Interviewer: The target is a DinB-like domain-containing protein from Chitinophagaceae, and the binder is a 67-residue minibinder.

Target sequence: MKTEVISIIETELIQTFDELFKWFNIDRELLNYAPSNKGWSIRKILEHISLTNHYLLMLISKGTRKALEKSRKEDYAERLVDYDLDWQRMKIIGQHNSFVWNRPGHMEPRGKRHVADIRQELESQLQQCRILLQKMPHGEGALYKIMMSVNNLGKIDVYHHIYFLVQHAKRHITQMEGVEFEFNLGV

Starting binder: MIVEVYDDSGRRPFRARAYDPRTGRPIPGPVRRIRVSSDDDDVEAAIESVIDEFEARGYDFDLEFWW

A model of the two together, with the target as the first chain:
């Protein structure tokens, strides 16, 4: 396994969530601004990120448990000598508008959650991701694969799912920057 | 055994397939389809109910979400 894989995931996870938390400090007028393209306000984008993370963490938590069970039954070190993440395919997820994403209705934010509750959930989700990643320090996360239907990714392992969570958030940070840019044009 | 959750738009937001953890073979049975409103709480509750059922029965299972 490439020496840097786990540390890159964790570094980008922390950096991305630190960026997310800054968006909770913006003025209420900007937070609730509805963009002209009938898209989501920044408040709704933040809610959607937490909602998507909730479902992703169902998969990641189960996958971590299964990967750890496999790691105790198998000698996996030699199989992972050349292991690396598919960085390019995953980074496409993090690029806003890089592909067509047809989201089902239950993944759309309803705007019903208090902002403080969204922030608290994101804080908890960051901590959960870090704890789960720390449970898999030797490549265990490569031992169990879970279907990811987005962008034909297919069955990808637990490390890729954690990185998907990071890239999905990055995608939406760019979207929030676009909403802010539009808002500031009307100043 | 396959359980699918559908929303009121006819899309399938969730599918789970159960396996015997000892043999790896699919648990037999017809496809079970659960229809809910596209209300986020109703869809989430249905998904969590399926996962809880499979956990309680001791199944191994694959999950597929539509994102």
């Amino acid at each position: 396994m490439k020496t840097e894989v786990i540390s890159i995931i964790e570094t980008e996870l922390i950096q991305t969530f630190d960026e997310l938390f800054k968006w909770f400090n913006i003025d209420r007028e900007l937070l609730n601004y509805a963009p002209s393209n009938k898209g989501w306000s920044i408040r709704k984008i933040l809610e959607h990120i937490s909602l998507t993370n909730h479902y992703l963490l169902m998969l990641i938590s189960k996958g971590t448990r299964k990967a750890l069970e496999k790691s105790r039954k198998e000698d996996y070190a030699e199989r992972l000598v050349d292991y690396d993440l598919d960085w390019q395919r995953m980074k496409i997820i993090g690029q806003h508008n890089s592909f067509v994403w047809n989201r089902p209705g239950h993944m759309e934010p309803r705007g019903k959650r208090h902002v403080a509750d969204i922030r608290q959930e994101l804080e908890s989700q960051l901590q959960q991701c870090r704890i789960l990643l720390q449970k898999m320090p030797h490549g265990e996360g490569a031992l169990y694969k879970i279907m990811m239907s987005v962008n034909n990714l297919g069955k990808i392992d637990v490390y890729h799912h954690i990185y998907f969570l990071v890239q999905h958030a990055k995608r939406h940070i760019t979207q929030m920057e676009g909403v802010e840019f539009e808002f500031n044009l009307g100043v | 055994m396959i359980v699918e959750v559908y929303d009121d738009s006819g899309r399938r937001p969730f599918r789970a397939r159960a396996y015997d953890p000892r043999t790896g073979r699919p648990i037999p049975g017809p496809v079970r389809r659960i229809r809910v409103s596209s209300d986020d709480d109703d869809v989430e509750a249905a998904i969590e109910s399926v996962i809880d059922e499979f956990e309680a029965r001791g199944y191994d299972f694959d999950l597929e979400f539509w994102w």

What does the site look like?

Designer: It combines a helical face of the target, including Tyr55, Met58 and Leu59, with neighboring stretches around His106 and Met147. Every structure and outcome here comes from computer prediction, with nothing measured in the lab.

Interviewer: Each mutant is compared with the parent sequence, the best binder so far. What do D40S and W66P do?

Designer: Binder Asp40 only grazes the target near Tyr55 and His106, as does binder Trp66 near Pro104. The mutant is a better predicted binder and becomes the parent sequence. Pro66 rests against target Pro104, while Ser40 stays peripheral. Binder Asp7 and Arg12 gain hydrogen bonds to the target backbone at Gly105 and Asn102, respectively. The compact proline may seat this region better, though neither mutation is tested alone.

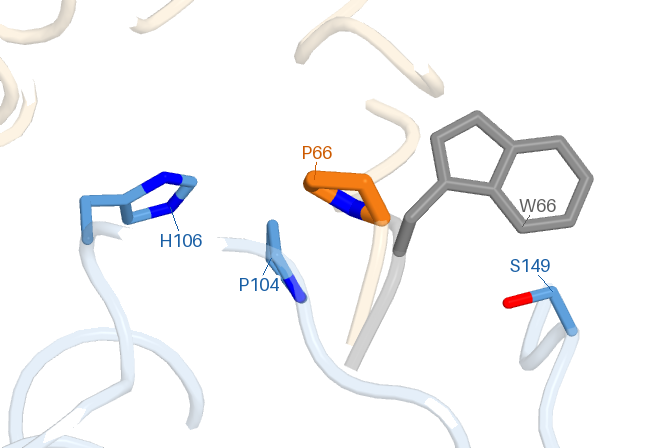
W66P beside target Pro104, His106 and Ser149, with the old side chain gray, the new one orange and target residues blue. Each close-up shows one of several predicted models, with close polar atoms joined by dashes; the discussion ignores those that don't recur across predictions.

Interviewer: What about P13L, S40P and E44R?

Designer: Binder Pro13 has no steady contact and Ser40 only faint ones, while Glu44 packs and hydrogen-bonds with target His54. The predicted effect is negative, so the parent sequence stays. Leu13 and Pro40 both meet target His106, and Pro40 also reaches target Arg110. But Arg44 leaves His54, and binder Asp7 loses its hydrogen bonds to target Gly105 and His106. Those losses may outweigh the added packing.

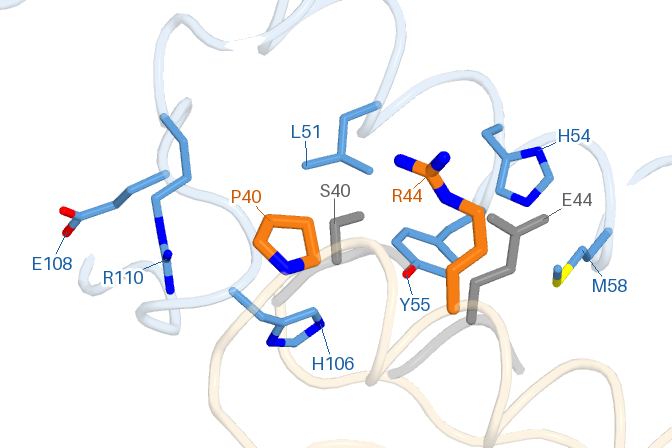
E44R and S40P near target His54, Tyr55, His106 and Arg110.

Interviewer: And F61G with W67Y?

Designer: Binder Phe61 lies against target Lys62, and Trp67 fills a largely hydrophobic pocket including target Tyr55, Leu56, Leu59 and Val150. The pair is predicted to destabilize the complex greatly. The binder shifts, Gly61 holds no steady contact, and Tyr67 trades several pocket residues for others, including target Arg103 and His168. Shrinking both side chains probably sacrifices too much nonpolar contact.

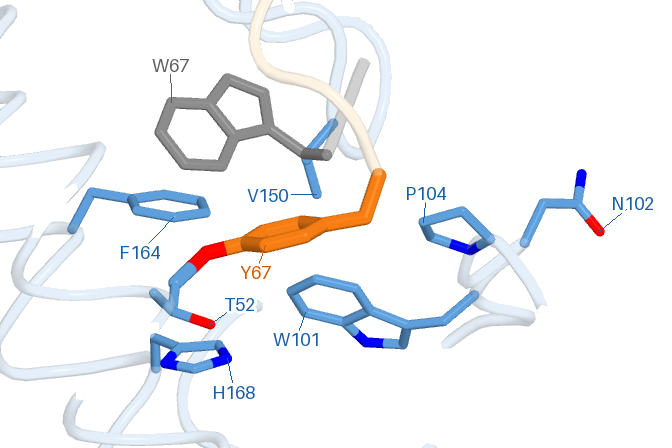
W67Y among target Thr52, Trp101, Val150 and His168.

Interviewer: How do E55D, F61Y and L63H fare?

Designer: Binder Glu55 forms a salt bridge with target Arg65, while Phe61 and Leu63 together cover target Lys62 and Leu59. This is a far poorer predicted binder. It cannot be placed reliably on the target, so its contacts are unknown. Polar histidine may be a bad partner for Leu59, but the other mutations could contribute.

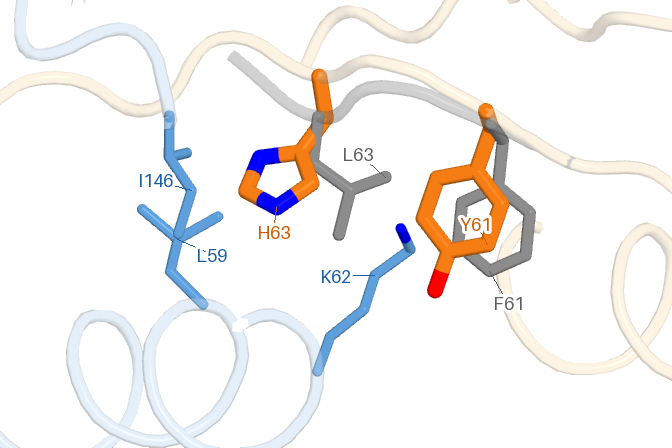
L63H and F61Y, overlaid on the parent's pose, beside target Leu59, Lys62 and Ile146.

Interviewer: What happens with V43I, E44I and D52I?

Designer: Binder Val43 touches target His106, Glu44 bonds to target His54, and Asp52 has no steady partner. Together the mutations have a negative predicted effect. Ile43 keeps its contact, Ile44 lies against target His54 and Tyr55, and Ile52 stays unengaged. Isoleucine cannot replace the glutamate's hydrogen bond, and binder Asp7 loses its bonds too, which may explain the decline.

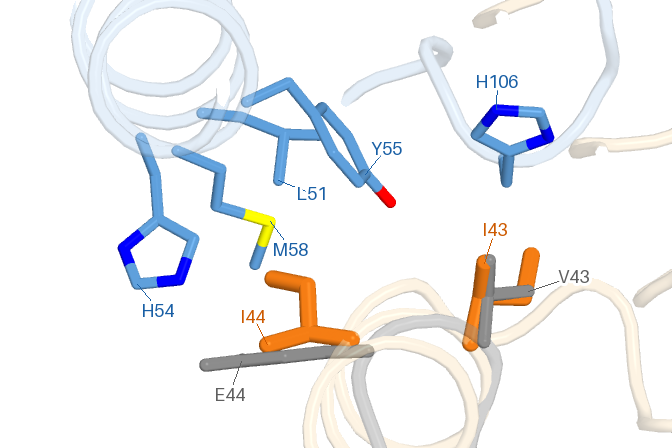
E44I and V43I near target His54, Tyr55 and His106.

Interviewer: And V43I paired with P66F?

Designer: Binder Val43 and Pro66 sit against target His106 and Pro104, respectively. The result is a poorer predicted binder. Ile43 still meets His106, and Phe66 exchanges the Pro104 packing for a hydrogen bond from its backbone to His106. Binder Asp7 again lets go, suggesting that added bulk disturbs this corner.

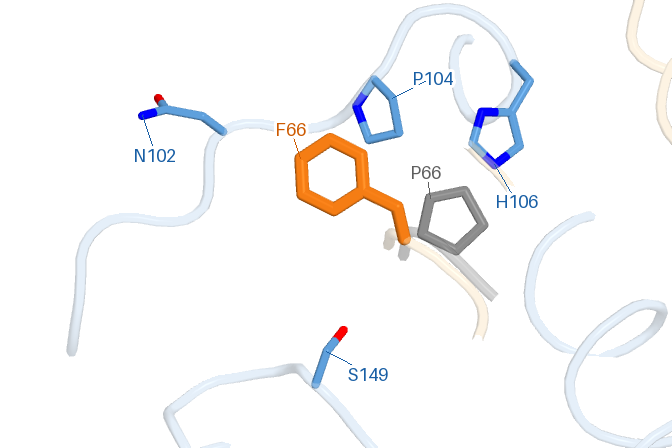
P66F beside target Asn102, Pro104 and His106.

Interviewer: What comes of E44L, E48R and E64Q?

Designer: These binder glutamates contact target His54, Met58 and Met147, in that order. Replacing them is predicted to destabilize the complex. Leu44 spreads over target His54, Tyr55 and Met58 without the hydrogen bond, while Arg48 and Gln64 only brush the old partners. The new packing apparently fails to cover the losses.

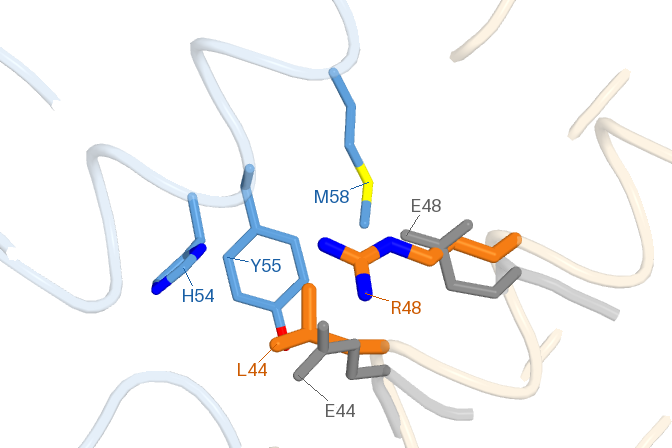
E44L and E48R with target His54, Tyr55 and Met58.

Interviewer: How about F61L and L63K?

Designer: Both binder residues originally touch target Lys62, and Leu63 also meets target Leu59. The predicted effect is strongly negative, and no dependable arrangement of the complex emerges. Lys63 would put a positive charge beside a leucine and another lysine, a plausible cause.

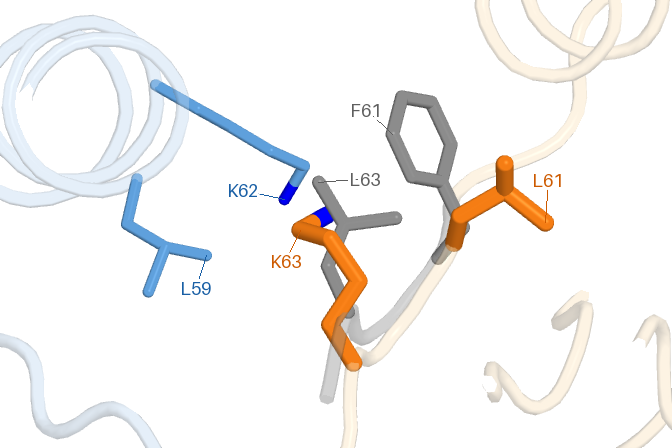
L63K and F61L, overlaid on the parent's pose, near target Leu59 and Lys62.

Interviewer: And F61L with D7E?

Designer: Binder Phe61 contacts target Lys62, while Asp7 hydrogen-bonds to the backbone of target Gly105 and His106 and to the histidine's side chain. This pair is predicted to stabilize the complex, and both mutations carry forward. Glu7 keeps those bonds and adds packing across target Pro104, Gly105 and His106, probably thanks to its extra methylene. Leu61 still touches Lys62 but loses a backbone hydrogen bond. Its acceptance here points toward L63K as the previous mutant's main problem.

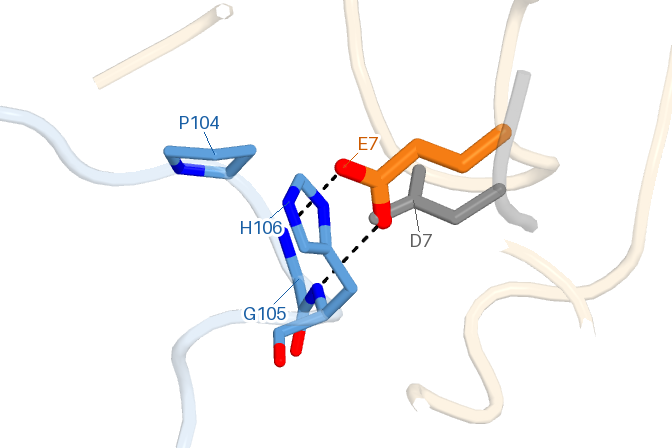
D7E beside target Pro104, Gly105 and His106.

Interviewer: What do I2T, S40P and L61F do?

Designer: Binder Ile2 has no steady contact, Ser40 now hydrogen-bonds to target Tyr55, and Leu61 meets target Lys62. The predicted effect is positive, making this the parent sequence. Pro40 packs against target His106 and Arg110, Phe61 regains its backbone bond to Lys62, and Thr2 stays unengaged. Proline often suits the start of a helix, as here, although the credit cannot be divided.

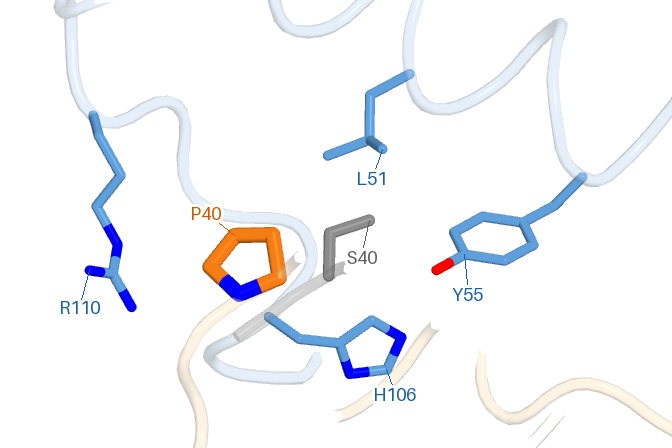
S40P with target Tyr55, His106 and Arg110.

Interviewer: What about R12P and I47L?

Designer: Binder Arg12, in a loop, bonds to the backbone of target Asn102, while helical Ile47 skims target Tyr55. The mutant is a much poorer predicted binder. Pro12 and Leu47 reach target Pro104 and Met58, respectively, but the Asn102 bond disappears and binder Glu7 loses contact with target Pro104 and Gly105. Proline may reshape the loop and displace that nearby glutamate.

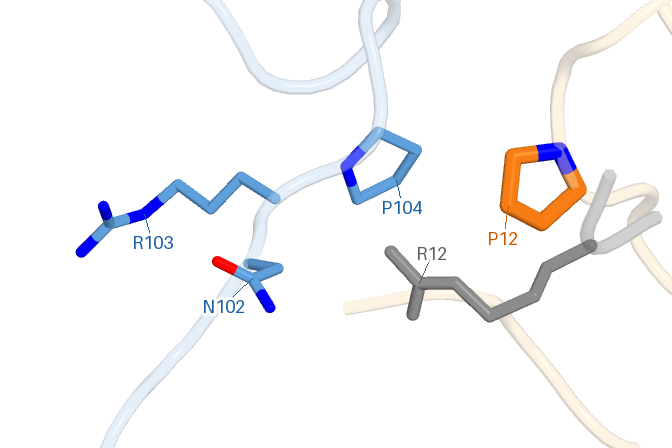
R12P near target Asn102, Arg103 and Pro104.

Interviewer: How do P40S and P66F compare with the parent sequence?

Designer: Binder Pro40 rests on target His106 and Arg110, and Pro66 on target Pro104. Swapping both is predicted to destabilize the complex severely. Ser40 bonds to target Tyr55 and retains His106, but Phe66 hardly engages. Binder Arg12 loses its bond, and Trp67 slips off target Leu59. Both mutants containing Phe66 fall behind, consistent with proline fitting better there.

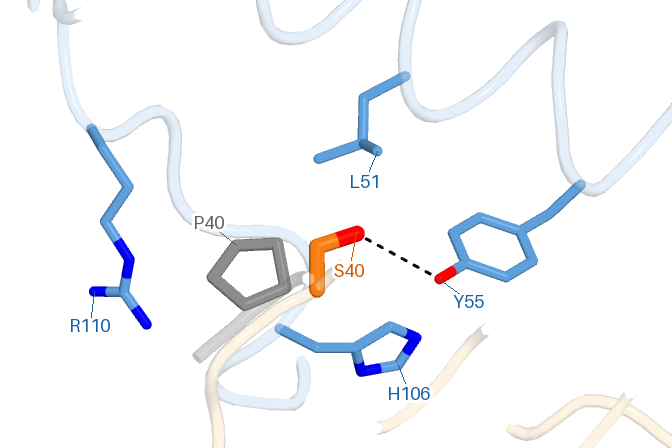
P40S with target Leu51, Tyr55, His106 and Arg110.

Interviewer: And D39S, V43S and E48Q?

Designer: Binder Asp39 grazes target Arg110, while Val43 and Glu48 lean on target His106 and Met58. The predicted effect is large and negative. Ser39 remains marginal, Ser43 and Gln48 keep only faint contacts, and binder Glu7 loses part of its hold. Serine may be too small and polar to support His106 as valine does.

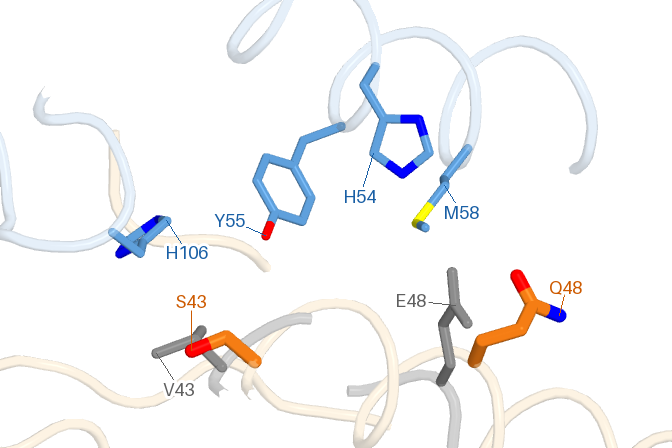
V43S and E48Q near target Tyr55, Met58 and His106.

Interviewer: What follows from L63A and P66L?

Designer: Binder Leu63 covers target Leu59, and Pro66 meets target Pro104. A far poorer predicted binder results. Ala63 scarcely reaches Leu59, and although Leu66 keeps the Pro104 contact, binder Glu7 loses some packing and a hydrogen bond. A gap at position 63 and a looser backbone at 66 could both matter.

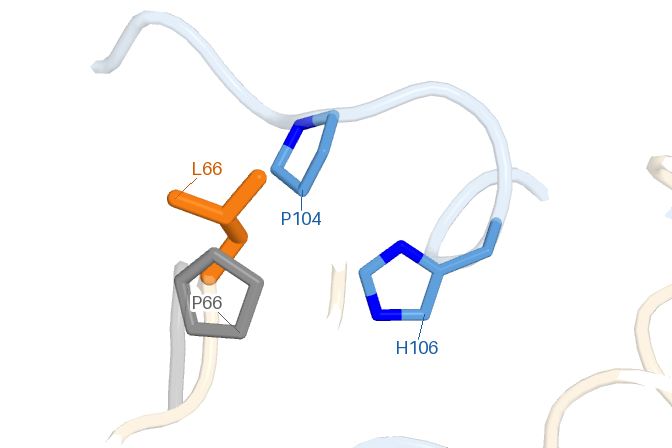
P66L beside target Pro104 and His106.

Interviewer: What about E7D with R12V?

Designer: Binder Glu7 grips target Pro104 through His106, and Arg12 bonds to target Asn102. The mutations are predicted to destabilize the complex sharply. The binder shifts, Asp7 merely brushes His106, and Val12 has no steady partner. Aspartate makes its bonds in earlier designs containing Arg12, so the shorter side chain may depend on that support.

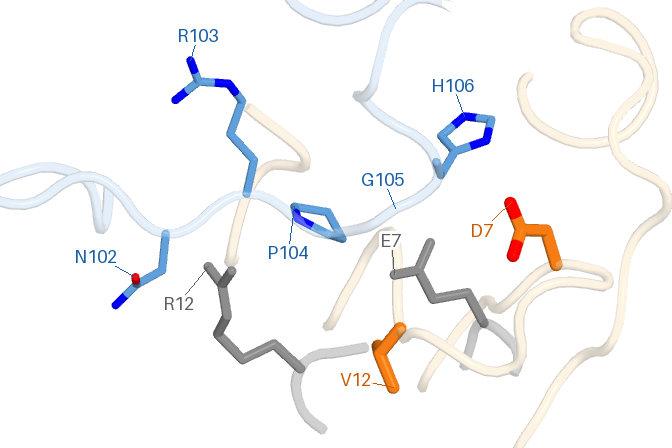
E7D and R12V along target Asn102 through His106.

Interviewer: How do E7W, V43L and L63F fare?

Designer: Binder Glu7 and Val43 share target His106, and Leu63 touches target Leu59. This mutant is a much poorer predicted binder. Trp7 lies on target Gly105 and His106 without hydrogen bonds, Leu43 adds target Tyr55, and Phe63 adds target Lys62 and Ile146. Meanwhile, binder Pro40 loses its packing. Extra bulk seems a poor substitute for well-placed polar contacts.

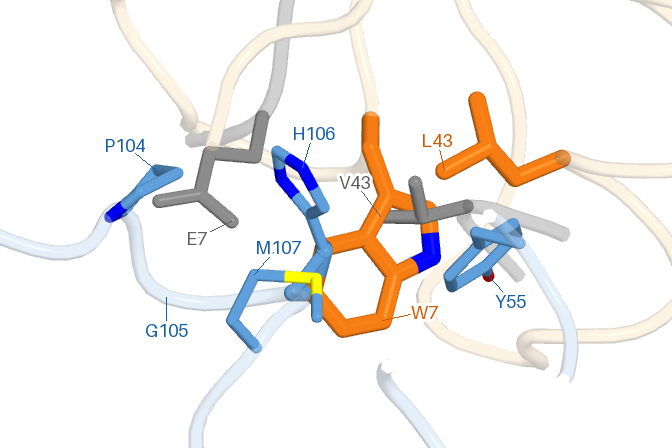
E7W and V43L near target Tyr55, Gly105 and His106.

Interviewer: And E44W with F65E?

Designer: Binder Glu44 bonds to target His54, and Phe65 covers target Tyr55, Met58 and Leu59. The predicted effect is strongly negative. No reliable placement remains to show contacts, but putting a charge on that hydrophobic patch is probably costly, as may be removing the glutamate beside His54.

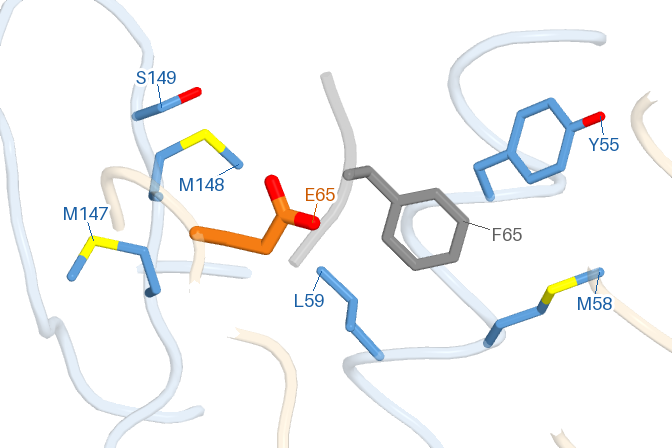
F65E, overlaid on the parent's pose, with target Tyr55, Met58 and Leu59.

Interviewer: Which design is best overall?

Designer: The one carrying I2T, D7E, D40P and W66P relative to the start, with Phe61 restored. It is a far better predicted binder than the starting design, and its interface is modelled with confidence.

Final sequence: MTVEVYEDSGRRPFRARAYDPRTGRPIPGPVRRIRVSSDPDDVEAAIESVIDEFEARGYDFDLEFPW

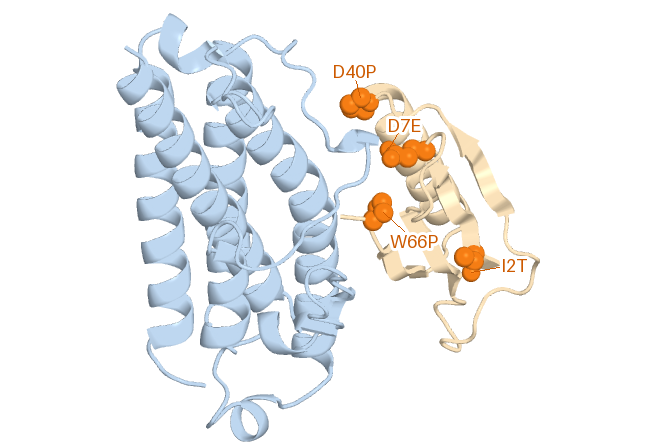
The final complex, with the target pale blue, the binder pale orange and side chains that differ from the start as orange spheres.

Interviewer: What does this target want from a binder?

Designer: The predictions favor hydrophobic side chains, binder Leu63, Phe65 and Trp67, over the target surface around Tyr55 and Leu59, with phenylalanine or leucine at binder position 61. Around target Pro104 and His106, they favor compact packing from binder Pro40, Val43 and Pro66. They also favor hydrogen bonds from binder Glu7 to target Gly105 and His106, from binder Arg12 to target Asn102, and from binder Glu44 to target His54.

Because the mutations come in groups, each preference is an inference. Still, the predictions argue against charged or polar residues at binder positions 63 and 65, shrinking the hydrophobic anchors, adding bulk at 43 or 66, and trading those hydrogen bonds for more nonpolar contact.